The target was bacterial arsenate reductase.

Target sequence: MTVTVYHNPRCSKSRETVKLLEDRDISFESRLYLQNIPDKEELQQIISLLGFSSARQLMRTKESIYKTLALAEENDEDALLNAMVENPKLIERPIVIVDDKRAKIGRPPESVLTLFD

Starting minibinder sequence: SIEKEIEDTLIEIGLKKFSPRRMIRILRGIRGIVIKLSGNQLIIEHANKVIKLLEDGASQDDIDDAYENLADGLVDNSGPMAQAMLEYLKAQAQ

All structures and binding effects described here were predicted by computation, and none was measured experimentally.

## Mutant 1: D65G

The binder's Asp65, in helix 4, formed a salt bridge with the target's Arg93. D65G was predicted to impair binding severely, and the mutant could not be placed reliably on the target. Glycine removed the charge and may also have loosened the helix. The starting design remained the reference.

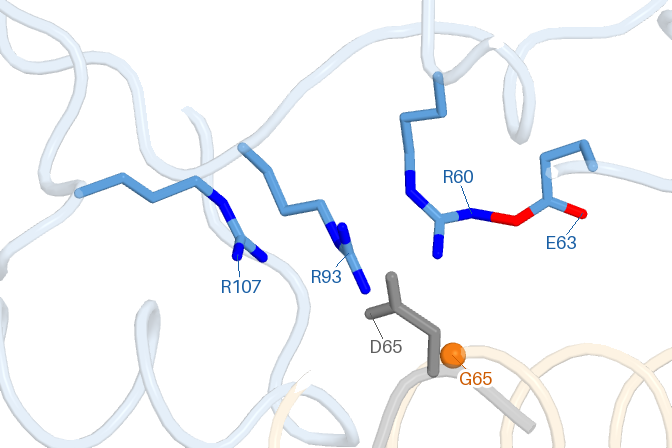
D65G, with the old side chain gray, the new residue orange, and target Arg60, Glu63, Arg93 and Arg107 blue. Only one of the repeated predictions is pictured each time, with dashes for its possible hydrogen bonds; some don't hold up in repeat predictions, and the text doesn't count them.

## Mutant 2: E68F

E68F replaced a helix 4 glutamate that hydrogen-bonded to target Asn8, lay against Arg10 and Cys11, and paired with Arg93. The change was expected to reduce affinity greatly. No dependable binding arrangement emerged, probably because phenylalanine could supply neither the hydrogen bond nor the salt bridge.

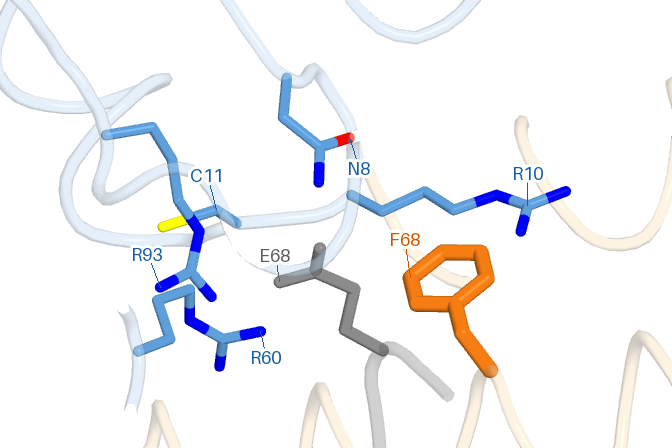
E68F with target Asn8, Arg10, Cys11, Arg60 and Arg93.

## Mutant 3: G14N

Gly14, in the binder's helix 1, had no lasting contact with the target. G14N was predicted to improve binding greatly, and this mutant became the reference. The asparagine hydrogen-bonded to target Arg15, while binder Asp64 gained packing against target Ser12. The amide likely helped by giving the arginine a partner that glycine could not offer.

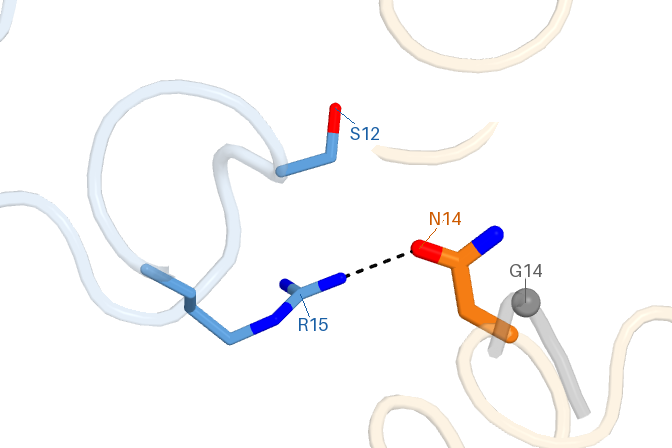
G14N with target Ser12 and Arg15.

## Mutant 4: N69Y

In the reference, Asn69 of helix 4 only grazed the target's Arg60 and Glu63. N69Y was expected to reduce affinity sharply. The binder's placement became uncertain, so no new contacts could be assigned. The ring may have been too bulky for this spot.

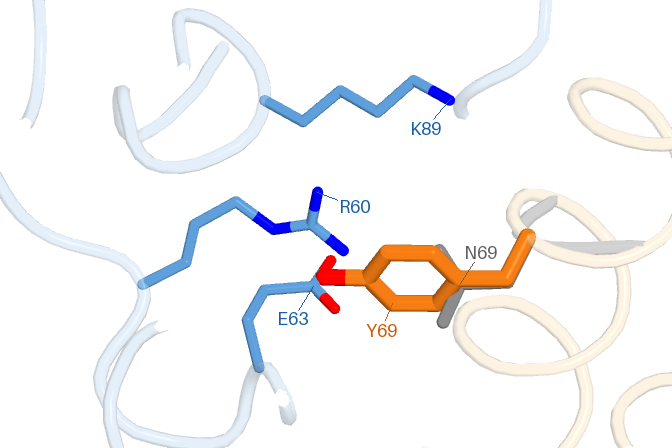
N69Y overlaid on the reference pose, with target Arg60, Glu63 and Lys89.

## Mutant 5: D62H

D62H changed a helix 4 aspartate that formed a salt bridge with the target's Lys62. It was predicted to impair binding substantially. Histidine found no consistent partner, and binder Glu68 lost a salt bridge to target Arg60. A mostly neutral ring was presumably a poor substitute for an acid facing lysine.

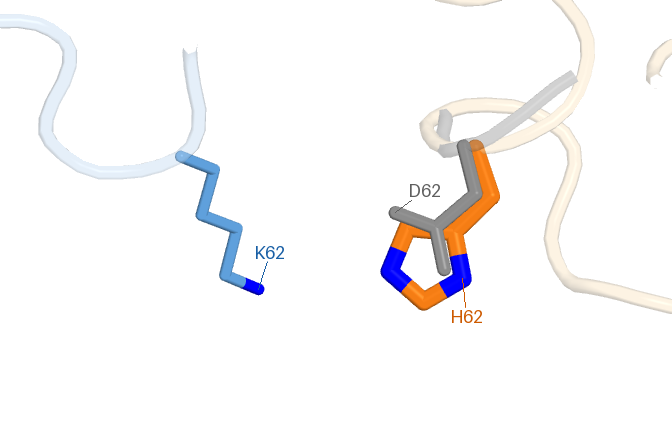
D62H with target Lys62.

## Mutant 6: E68W

The reference's Glu68 touched target Asn8, Arg10 and Cys11 and paired with Arg60 and Arg93. Replacing it with tryptophan, E68W, was expected to reduce affinity severely. No convincing complex was obtained, plausibly because a large, neutral ring left the arginines without their acidic partner.

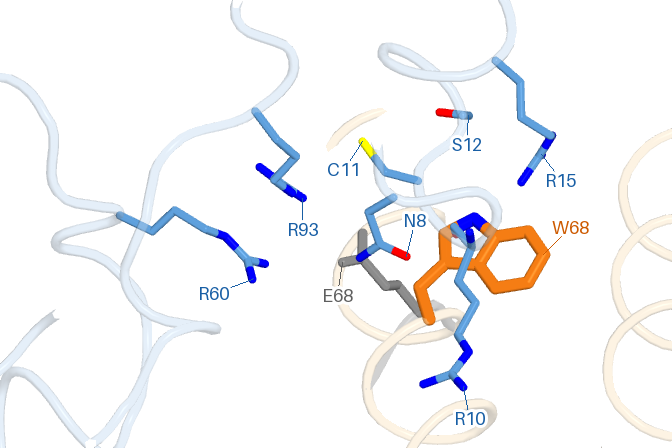
E68W overlaid on the reference pose, with target residues including Asn8, Arg10, Cys11, Arg60 and Arg93.

## Mutant 7: A71L

Ala71, in the binder's helix 4, rested against target Arg10. A71L was expected to enhance affinity and was carried forward alongside G14N.

Leucine also lay against Arg10, perhaps covering more of its hydrocarbon stem. Binder Asp76 switched its salt bridge from target Lys89 to Arg10, and binder Asp65 came near the similarly charged target Glu63. Packing was lost between binder Ile11 and target Pro9, and between binder Asp72 and target Lys89.

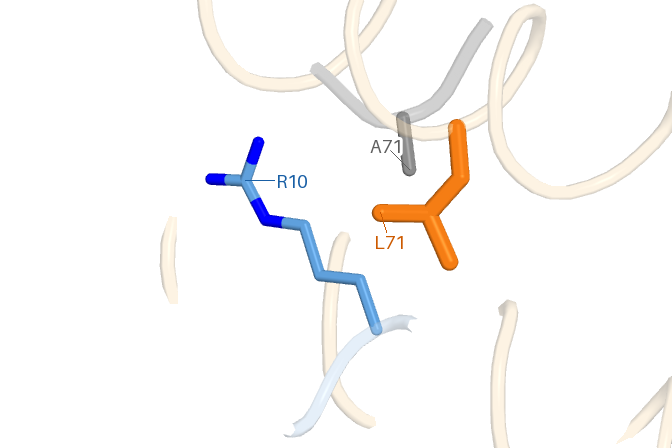
A71L with target Arg10.

## Mutant 8: E68M

E68M put methionine in place of the glutamate that engaged target Asn8, Arg10, Cys11 and Arg93. This was predicted to impair binding heavily, and the mutant had no well-defined position on the target. Methionine is flexible and close to glutamate in size, which pointed to the missing carboxylate as the likely cause.

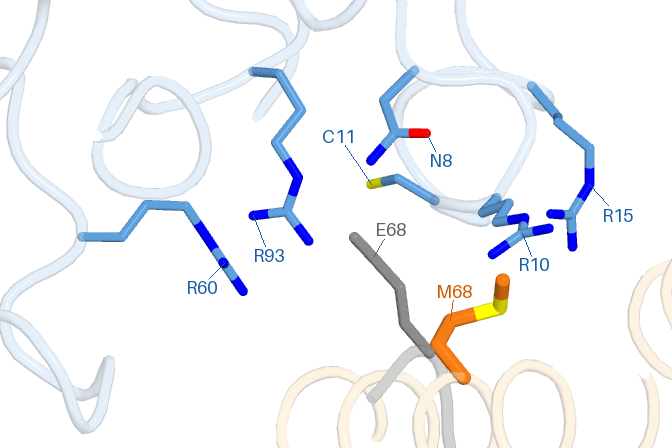
E68M with target residues including Asn8, Arg10, Cys11 and Arg93.

## Mutant 9: E68R

E68R reversed the charge of the same glutamate, the partner of target Asn8, Arg10, Cys11 and Arg93. The reversal was expected to reduce affinity drastically. Again the complex could not be modelled reliably. Besides forfeiting the salt bridge, the new side chain was probably repelled by the target's arginines.

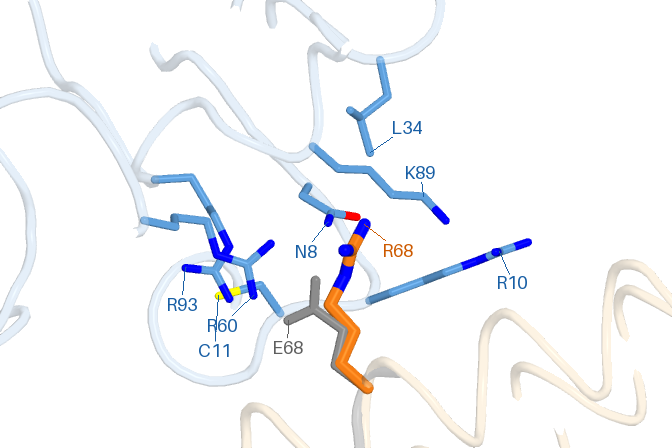
E68R overlaid on the reference pose, with target residues including Asn8, Arg10, Cys11, Arg60 and Arg93.

## Mutant 10: L71F

The binder's Leu71 leaned on target Arg10. Making it aromatic, with L71F, was predicted to impair binding strongly. Phenylalanine kept that contact, but binder Asn69 lost its hydrogen bond to target Glu63. The rigid ring may have shifted how helix 4 sat.

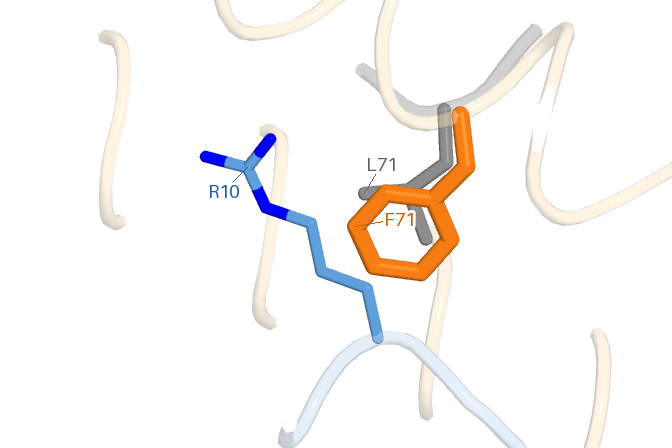
L71F with target Arg10.

## Mutant 11: E5Q

E5Q neutralized a helix 1 glutamate that made no persistent contact with the target. Predicted binding was essentially unchanged, and the reference kept Glu5. Glutamine found no partner either, suggesting that charge mattered little at this position.

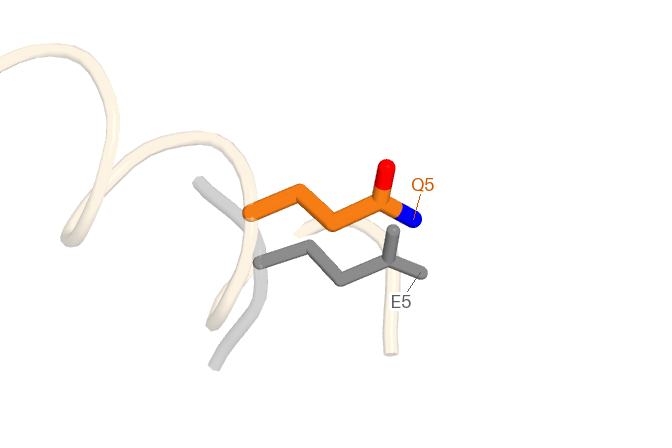
E5Q, with no target residue near enough to be drawn.

## Mutant 12: L71Y

L71Y exchanged the leucine beside target Arg10 for tyrosine, a change expected to reduce affinity greatly. The ring still met Arg10, but binder Asn69 lost its hydrogen bond to target Glu63. Binder Asp65 no longer lay close to that glutamate, yet any relief from repulsion was apparently outweighed by an awkward aromatic fit.

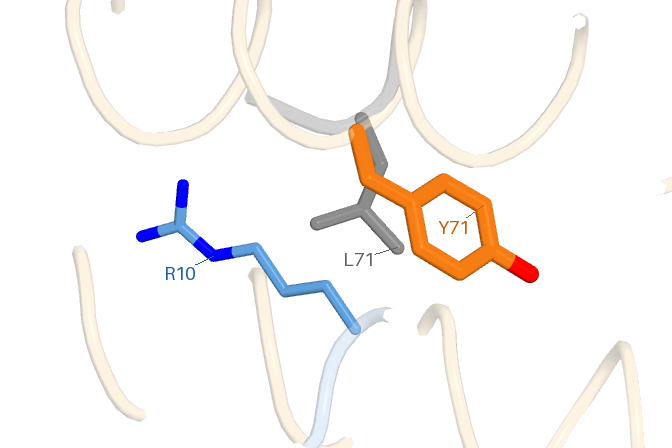
L71Y with target Arg10.

## Mutant 13: L15D

The binder's Leu15, in helix 1, made only glancing contact with the target's Arg15. L15D was predicted to improve binding, and it joined G14N and A71L in the reference. Aspartate formed a salt bridge with that arginine, probably a more useful interaction than leucine's marginal one.

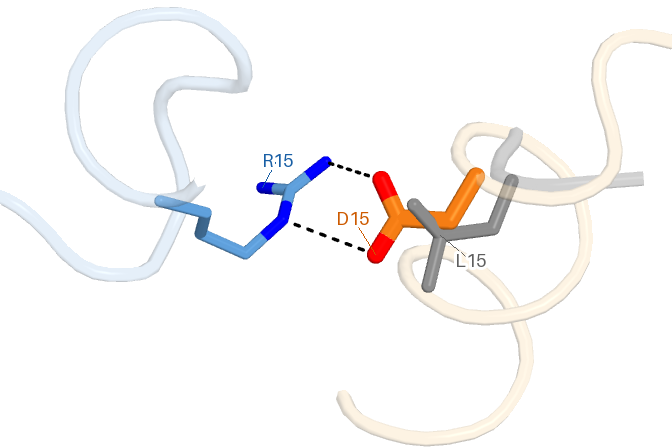
L15D with target Arg15.

## Mutant 14: L71F with Asp15 present

In the updated reference, Leu71 still rested on target Arg10. Here too, L71F was expected to reduce affinity sharply. The ring touched Arg10, and binder Asp65 gained a salt bridge to target Arg60. However, binder Glu7 lost its packing against Arg10, and binder Asp64 lost its packing against target Ser12 and its salt bridge to Lys13. The ring's cost again seemed to fall on other contacts.

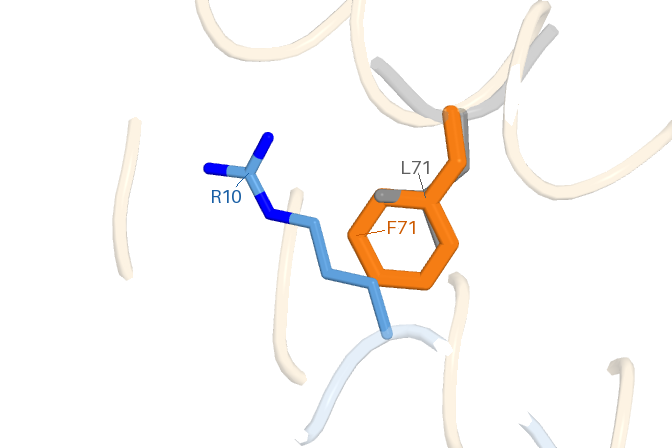
L71F beside target Arg10.

## Mutant 15: I11Q

I11Q placed a polar side chain in helix 1, where isoleucine had lain against target Arg15. It was predicted to impair binding severely. Glutamine kept that contact and hydrogen-bonded to the backbone of target Pro9, while binder Asp65 paired with target Arg60. But binder Asn14 lost its hydrogen bond to Arg15, and binder Asp64 its packing against target Ser12. Isoleucine may have held the arginine in place for its polar partners.

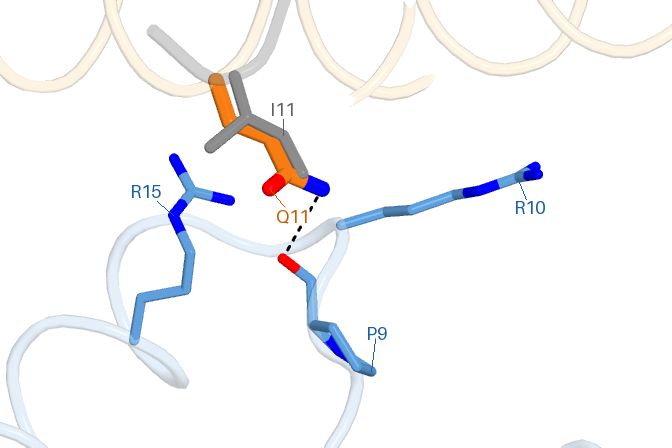
I11Q with target Pro9, Arg10 and Arg15.

## Mutant 16: E7W

Glu7, in the binder's helix 1, lay along target Arg10 and formed a salt bridge with it. E7W was expected to reduce affinity greatly. Tryptophan pressed against target Pro9 and Arg10, but this packing apparently could not make up for the lost charge pair.

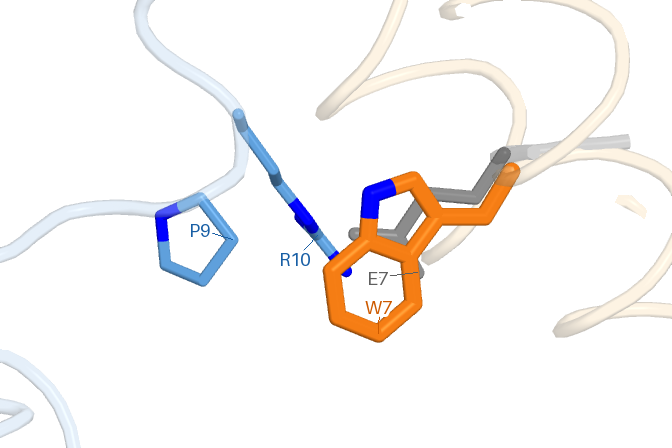
E7W with target Pro9 and Arg10.

## The resulting design and its interface

Best design of the series: SIEKEIEDTLIEINDKKFSPRRMIRILRGIRGIVIKLSGNQLIIEHANKVIKLLEDGASQDDIDDAYENLLDGLVDNSGPMAQAMLEYLKAQAQ

Together, G14N, A71L and L15D were predicted to improve binding greatly over the starting design, and the interface was modelled with confidence.

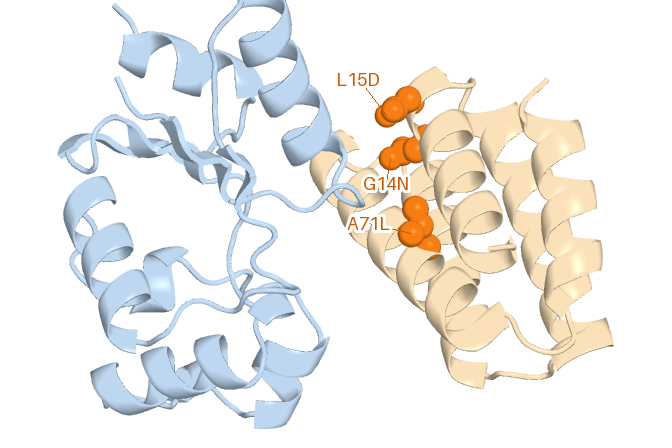
The whole final complex, with the target pale blue, the binder pale orange and the side chains that differ from the start as orange spheres.

The predictions favored an acidic binder face against the target's arginines and lysines. On helix 4, they called for glutamate at 68 and aspartate at 65, both facing target Arg93, and aspartate at 62 facing target Lys62. Binder Asp61, Asp64, Asp72 and Asp76 also formed salt bridges, although they were never varied. On helix 1, the preferred residues were Glu7 for target Arg10, and hydrophobic Ile11, hydrogen-bonding Asn14 and acidic Asp15 around target Arg15.

Size also mattered. At binder position 71, leucine suited target Arg10 better than alanine or either aromatic residue, and at 69 the compact asparagine was preferred to tyrosine. The predictions argued against removing the acids at 7, 62, 65 or 68, placing rings at 69 or 71, or trading Ile11 for glutamine, even where the replacement made new contacts of its own.